# Designing a minibinder against a putative HNH endonuclease

How can a small helical protein grip a surface that mixes positive charge, hydrophobic side chains and exposed backbone? That was the problem posed by this site on a putative HNH endonuclease from Lactiplantibacillus, where loops rich in lysine and arginine adjoin short strands. All structures here were computer models, and binding effects were predicted from them rather than measured.

Target: MSWQLIPNTGGNYFVNEKGQILSKCRKKPRVLVPFKNDKGYSYVAICGRRIAVHRIVASAFVNNDDPLNKVQVNHLNFDRSDNRAENLEWVSHRENLRYSAVRGHMSVKKVVNKSGFKNVYYAKEKGMFRVVVTYLGLKKHIGYFRNLSDAVQARDTYWQHILKEKEVI

Starting 65-residue binder: DFDSDEEIDEAHRVFLERYEELGREPDPERRARVRRELQRLFMQFDRGELSAREFIRLVDRLFAQ

Backbone model:
């Protein structure tokens, strides 16, 4: 069984391919008991956030060949509580809706900020760029940078670090 | 460690249920304020600064307002 660290949790939360979430926040490590909502999706509480188990598992173990467009996670056997990695796939919003005849009904969301770069924000009070990387709603503040190119590079460097943090414990 | 496994599980369930319930709050300012406080209380519990029982009591008080 392979436990992978969930980024931006301070090193305290792990996930496996079976869909189990391990917390090391307390003296005794614990496998969290998910809460199932009325639509059948399972959720856990991590760092004060309500996070969908299928998104955690897919982010850790399921290849995504088009991460800009495939932003939703589908259950292959239609059981929304079965969060084993083998039962999950990344899909686009279009694939999920299956509307071939409905155009203009959906729009691709764009990052709208002064910098024009995701995770990079201009902090007027400091005259600097702030970098905050979000993973599954979990935020990590990277720092403040005087120029945009340094901020973007810091963002990209941190994303490379996240992508390499797939280790067996 | 003074909380039983069942008490910890209950605290997590209470957090998740209340978080979902709060999504139905129509006032966006109340929704944001209560969410911040709910998250703050959970973090205190998760760090062992509140027992599961005290966390649940404080959450119940928060939502009764």
């Amino acid at each position: 069984m392979s436990w992978q660290l969930i980024p931006n949790t301070g090193g305290n939360y792990f996930v496996n391919e079976k869909g189990q979430i391990l917390s090391k926040c307390r003296k005794k490590p614990r496998v969290l008991v998910p809460f199932k909502n009325d639509k059948g999706y399972s959720y856990v509480a991590i760092c004060g956030r309500r996070i969908a188990v299928h998104r955690i598992v897919a982010s850790a173990f399921v290849n995504n060949d088009d991460p800009l467009n495939k932003v939703q996670v589908n259950h292959l056997n239609f059981d929304r509580s079965d969060n084993r990695a083998e039962n999950l796939e990344w899909v686009s919003h279009r694939e999920n809706l299956r509307y071939s005849a409905v155009r203009g009904h959906m729009s691709v969301k764009k990052v709208v900020n002064k910098s024009g770069f995701k995770n990079v924000y201009y902090a007027k009070e400091k005259g600097m760029f702030r970098v905050v990387v979000t993973y599954l709603g979990l935020k990590k503040h990277i720092g403040y940078f005087r120029n945009l190119s340094d901020a973007v590079q810091a963002r990209d460097t941190y994303w490379q670090h996240i992508l390499k943090e797939k280790e067996v414990i | 460690d003074f909380d039983s496994d069942e008490e910890i599980d209950e605290a997590h369930r209470v957090f998740l249920e209340r978080y979902e319930e709060l999504g139905r709050e129509p006032d966006p300012e109340r929704r944001a304020r209560v969410r911040r406080e709910l998250q703050r209380l959970f973090m205190q519990f998760d760090r062992g600064e509140l027992s599961a029982r005290e966390f649940i009591r404080l959450v119940d008080r928060l939502f009764a307002q």

The binder's acidic N-terminal region faced target Arg26, Lys28 and Arg30. Helix 1 crossed the strands near target Phe35 and Ala45, while helix 2 met target Tyr13, Cys47 and Gly48. Every change was made in the binder, and each mutant was compared with the baseline, the best design up to that point.

## Tyr19 to Arg and Gly48 to Asp

This pair gave a large predicted loss, with no reliable binding pose. Tyr19 had rested against target Arg50, where another arginine might be repelled. The binder's Gly48 had only grazed target Arg26, but may have given its loop needed flexibility.

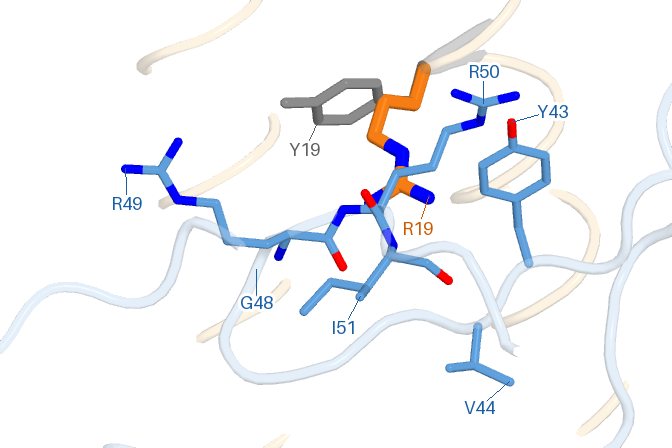
Tyr19 to Arg near target Arg49 and Arg50, overlaid on the baseline pose, with the old side chain gray, the new one orange and the target blue. These views use one predicted model apiece and draw its polar contacts as dashes; the description keeps to bonds found in a majority of the models.

## Phe15 to Leu and Met43 to Ala

The mutant was a far poorer predicted binder and could not be placed with confidence. Phe15 had covered target Ala45, Gly48 and Arg49, and Met43 target Cys47 and Gly48. Shrinking both probably left this patch underfilled.

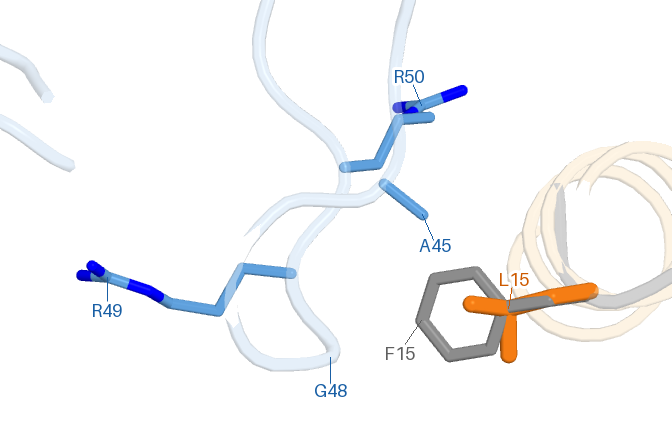
Phe15 to Leu beside target Ala45, Gly48 and Arg49.

## Arg13 to Lys and Met43 to Gly

These changes were computed to be unfavorable. Arg13 had brushed target Phe35, and neither new residue kept a consistent contact. Glycine removed the Met43 packing and may have destabilized helix 2, though its effect was not isolated.

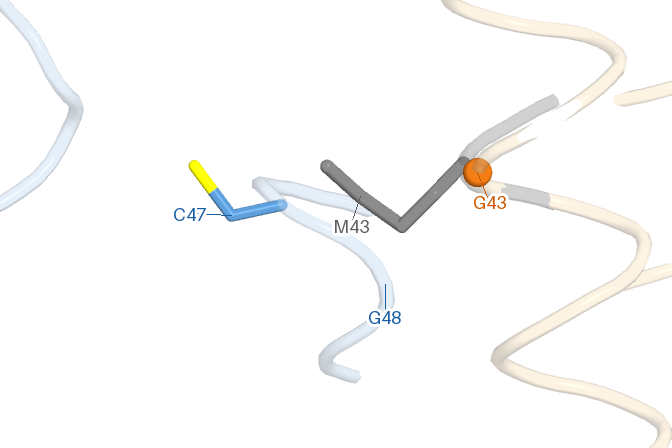
Met43 to Gly beside target Cys47 and Gly48.

## Ile8 to Tyr

Tyrosine brought a predicted gain and entered the baseline. Like isoleucine, it lay against target Arg26 and Arg30, but it also reached target Leu32. An aromatic face plausibly suited the flat, charged arginine groups. Target Arg30 lost its salt bridge to binder Asp9, but gained one to Asp1 and a backbone hydrogen bond with Asp3.

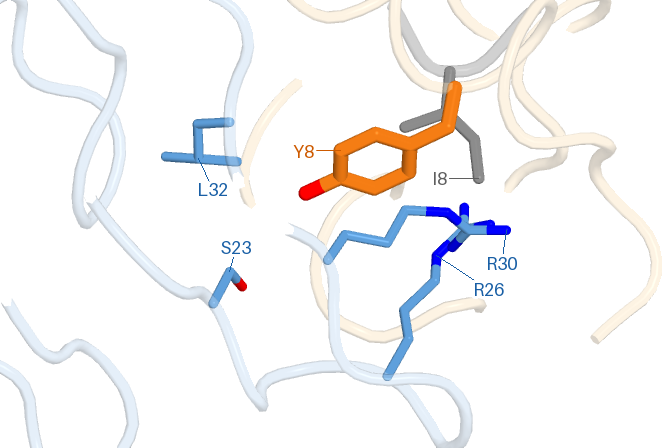
Ile8 to Tyr among target Arg26, Arg30 and Leu32.

## Ala32 to Arg and Gln39 to Glu

This combination was predicted to be neutral and was not kept. Binder position 32 stayed clear of the target. Glu39 exchanged glutamine's hydrogen bond to the target Gly48 backbone for a salt bridge with target Arg49, apparently an even trade.

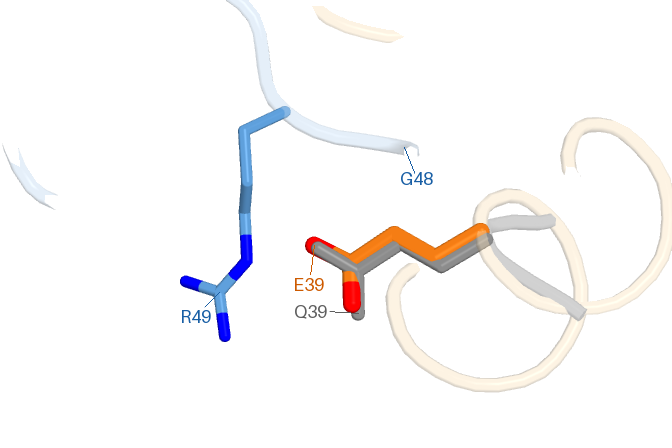
Gln39 to Glu near target Gly48 and Arg49.

## His12 to Asn

Asparagine performed about equally in silico, so histidine stayed. His12 had nestled against target Leu32, Val44 and Ala45 and hydrogen-bonded to the backbone of target Val33 and Ala45. Asn12 only skimmed Leu32 and Ala45. The contacts did not explain why this cost so little.

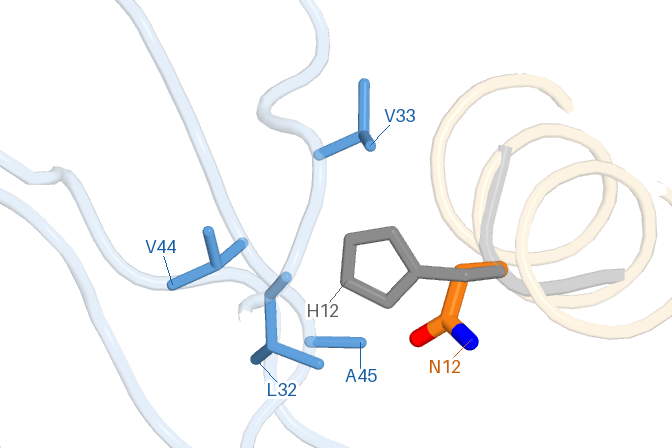
His12 to Asn near target Leu32, Val33, Val44 and Ala45.

## Leu16 to Tyr and Gln39 to Glu

Together these were predicted to be deleterious. Tyr16 kept leucine's contacts with target Phe35, Val44, Ala45 and Arg50 and added a hydrogen bond to the Ala45 backbone, but lost target Tyr43. Glu39 formed no salt bridge here, and binder His12 lost part of its hold. Since Glu39 had been tolerated earlier, tyrosine's bulk was the likelier cause.

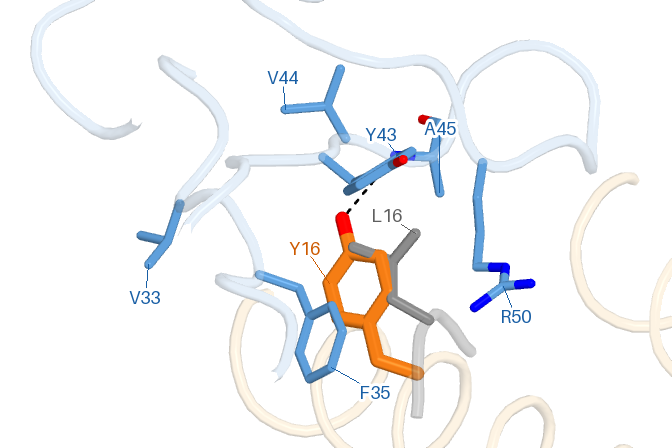
Leu16 to Tyr among target Phe35, Tyr43, Ala45 and Arg50.

## His12 to Met and Glu20 to Trp

The mutant underperformed badly in silico. Met12 lacked histidine's hydrogen bonds, but so had the tolerated asparagine. Glu20 had sat near like-charged target Asp38 while forming a salt bridge with target Arg50; tryptophan merely leaned on that arginine. The lost bridge or a poor fit of either replacement could have been responsible.

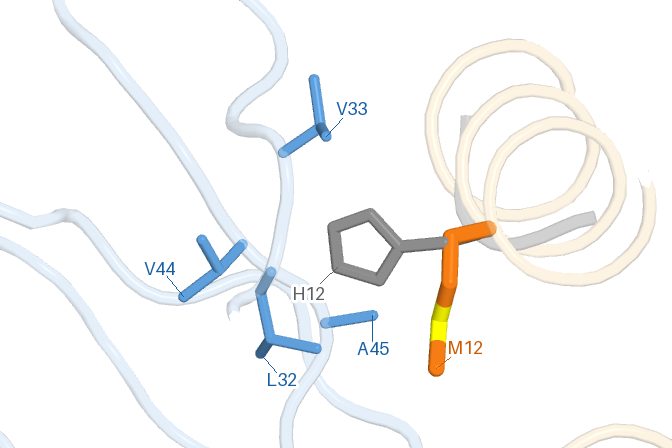
His12 to Met near target Leu32 and Ala45.

## Phe2 to Tyr and Asp3 to Ala

A large predicted loss followed these changes. Binder position 2 only grazed target Arg26 with either ring. Ala3 gave up aspartate's salt bridge to target Arg26 and the backbone hydrogen bond with target Arg30, suggesting that the acid had anchored the binder to this basic loop.

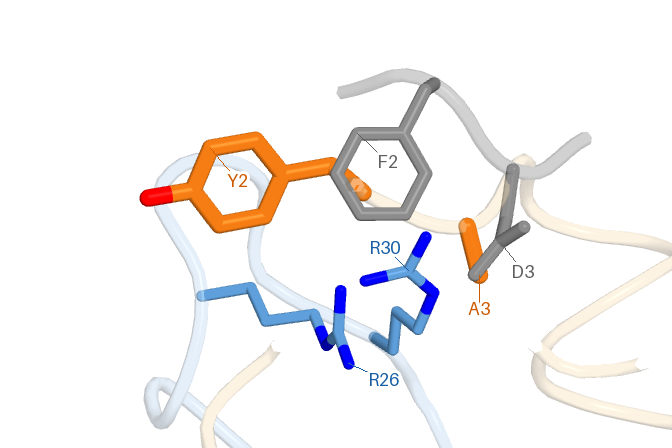
Phe2 to Tyr and Asp3 to Ala beside target Arg26 and Arg30.

## Asp9 to Gln and Asp46 to Glu

This mutant was a better predicted binder, and both changes joined Tyr8 in the baseline. Asp9 had simply touched target Val33, whereas Gln9 also hydrogen-bonded to the backbone of target Val31 and Val33. Glu46 retained the hydrogen bond to target Tyr13 and contact with target Cys25, and now reached target Cys47, including its backbone. Extra length probably helped both, although binder Tyr8 lost touch with target Leu32.

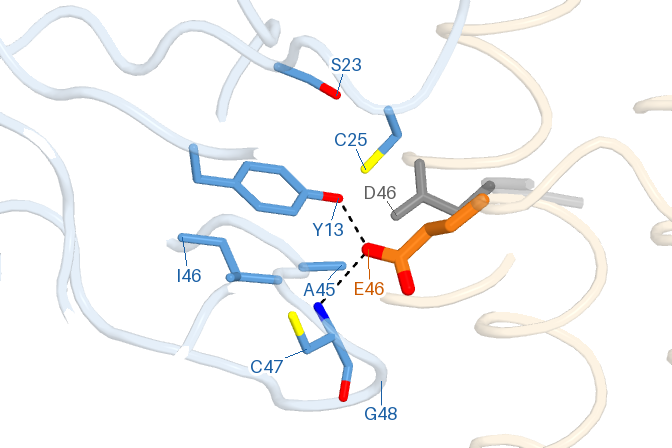
Asp46 to Glu near target Tyr13, Cys25 and Cys47.

## Tyr8 to Leu and Glu17 to Leu

The two leucines were computed to be strongly unfavorable. Leu8 kept target Arg30 but lost target Arg26, and Leu17 dropped glutamate's contact with target Phe35. As isoleucine had also trailed tyrosine, the result was consistent with an aromatic preference at position 8, though Leu17 may have contributed.

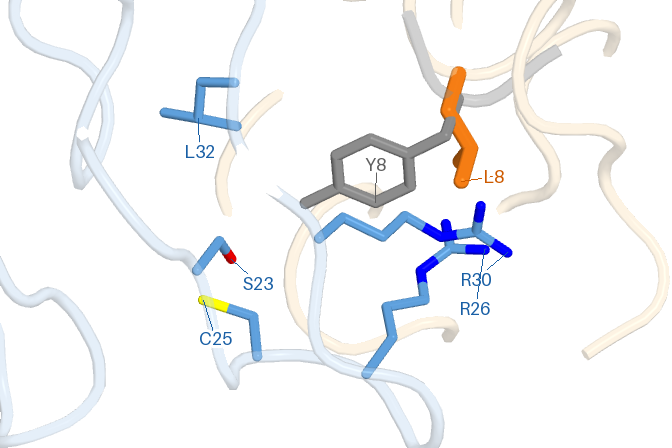
Tyr8 to Leu near target Arg26 and Arg30.

## Gln9 to Asp and Glu46 to Phe

This pair produced a large predicted loss and no dependable pose. Aspartate could not donate glutamine's hydrogen bonds, but earlier designs had docked with it. Suspicion therefore fell more on Phe46, whose bulky ring could not replace glutamate's hydrogen bonds to target Tyr13 and Cys47.

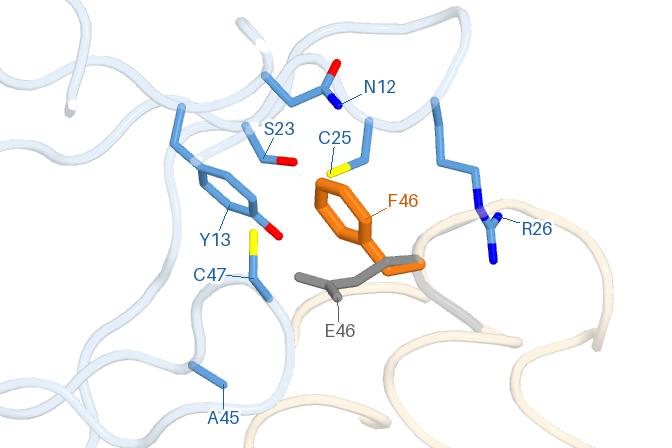
Glu46 to Phe near target Tyr13, Cys25 and Cys47, overlaid on the baseline pose.

## Asp5 to Ser

Serine underperformed in silico. Asp5, early in helix 1, had formed salt bridges with target Lys28 and Arg30, which the uncharged serine hardly reached. Binder His12 also lost its backbone hydrogen bonds, while Tyr8 gained a hydrogen bond to target Ser23. The missing charge was the simplest explanation.

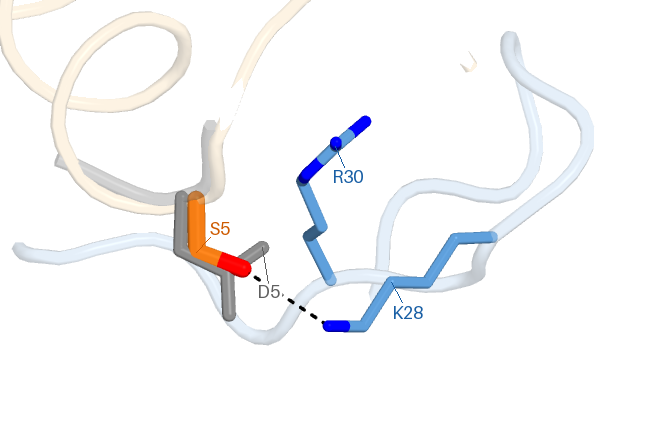
Asp5 to Ser beside target Lys28 and Arg30.

## Leu50 to Phe

Phenylalanine was predicted to be deleterious. Leu50, in a binder loop, had shared a backbone hydrogen bond with target Arg26, and Phe50 retained only a glancing contact. The ring may have shifted the loop.

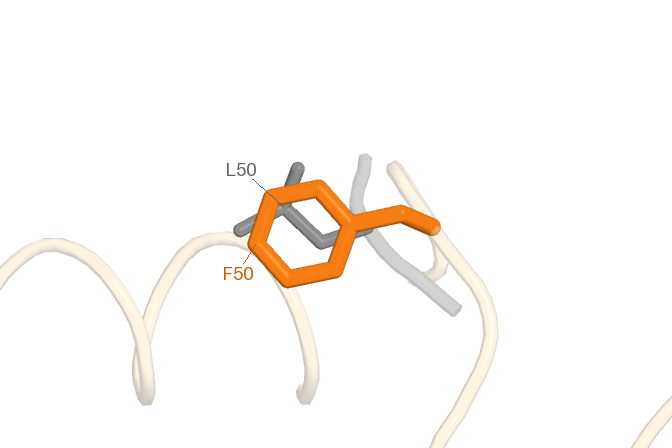
Leu50 to Phe, with no target residue close enough to be drawn.

## His12 to Trp

This mutant was a much poorer predicted binder, with no trustworthy pose. Tryptophan probably overfilled the space that histidine had occupied among target Leu32, Val44 and Ala45. Crowding would also fit the tolerance of small asparagine and the poor showing of the mutant carrying longer methionine.

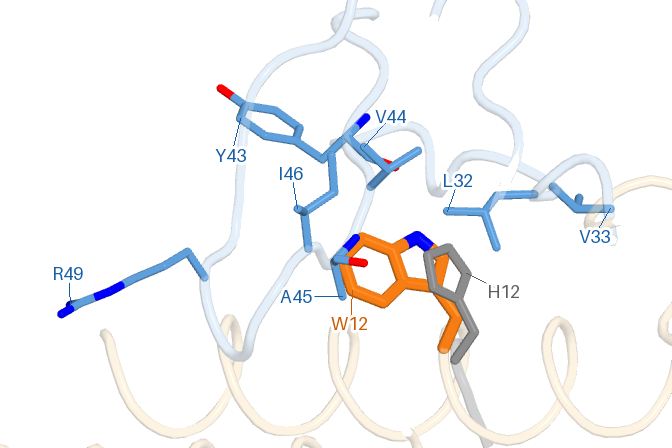
His12 to Trp near target Leu32, Val44 and Ala45, overlaid on the baseline pose.

## Gln9 to Glu

Glutamate gave a predicted loss. It still touched target Val33 but lost the hydrogen bonds to the backbone of target Val31 and Val33. Because the side chains are nearly identical in size, this suggested that glutamine's amide, a donor that both glutamate and aspartate lack, mattered beyond its length.

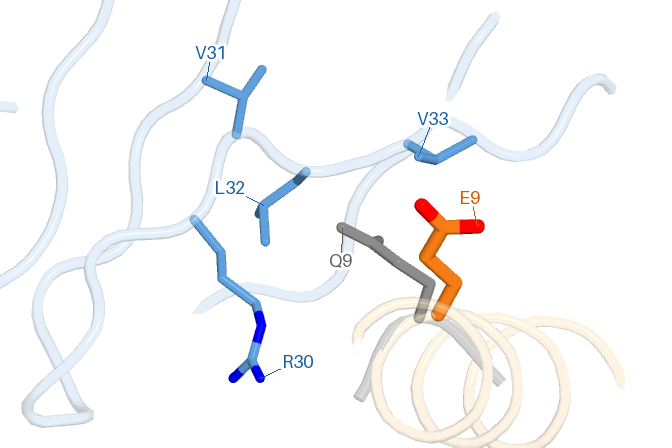
Gln9 to Glu near target Val31 and Val33.

## What the predictions favor

The best design carried Ile8 to Tyr, Asp9 to Gln and Asp46 to Glu. It had a confidently modelled interface and was a far better predicted binder than the starting design.

Final binder: DFDSDEEYQEAHRVFLERYEELGREPDPERRARVRRELQRLFMQFERGELSAREFIRLVDRLFAQ

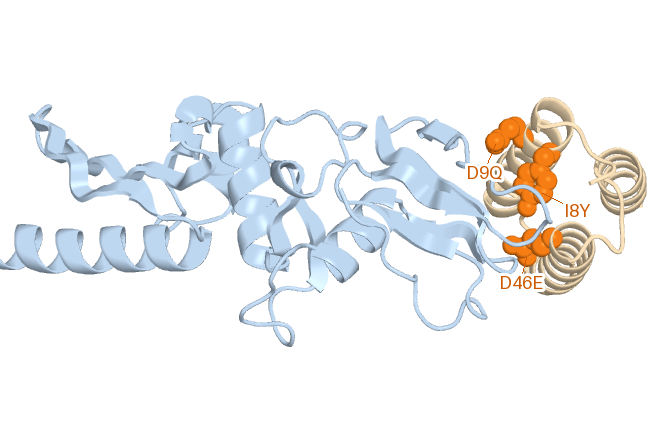
The final complex, with the target pale blue, the binder pale orange and the side chains that differ from the start as orange spheres.

Against the target's basic loop, the predictions favored acids at binder positions 3 and 5, an aromatic ring at 8 and leucine over phenylalanine at 50. Along the target's exposed backbone, they favored an amide at binder position 9 and a compact polar residue at 12. On helix 2, Glu46 appeared well suited to target Tyr13 and Cys47. Binder Phe15, Leu16, Tyr19 and Met43 supplied packing that seemed worth keeping, although the evidence for them, as for positions 3 and 46, came only from paired changes.

The predictions argued against removing the N-terminal acids, placing an acid at binder position 9, adding bulk at 12, 16 or 46, and shrinking the side chains that covered target Ala45, Cys47 and Gly48.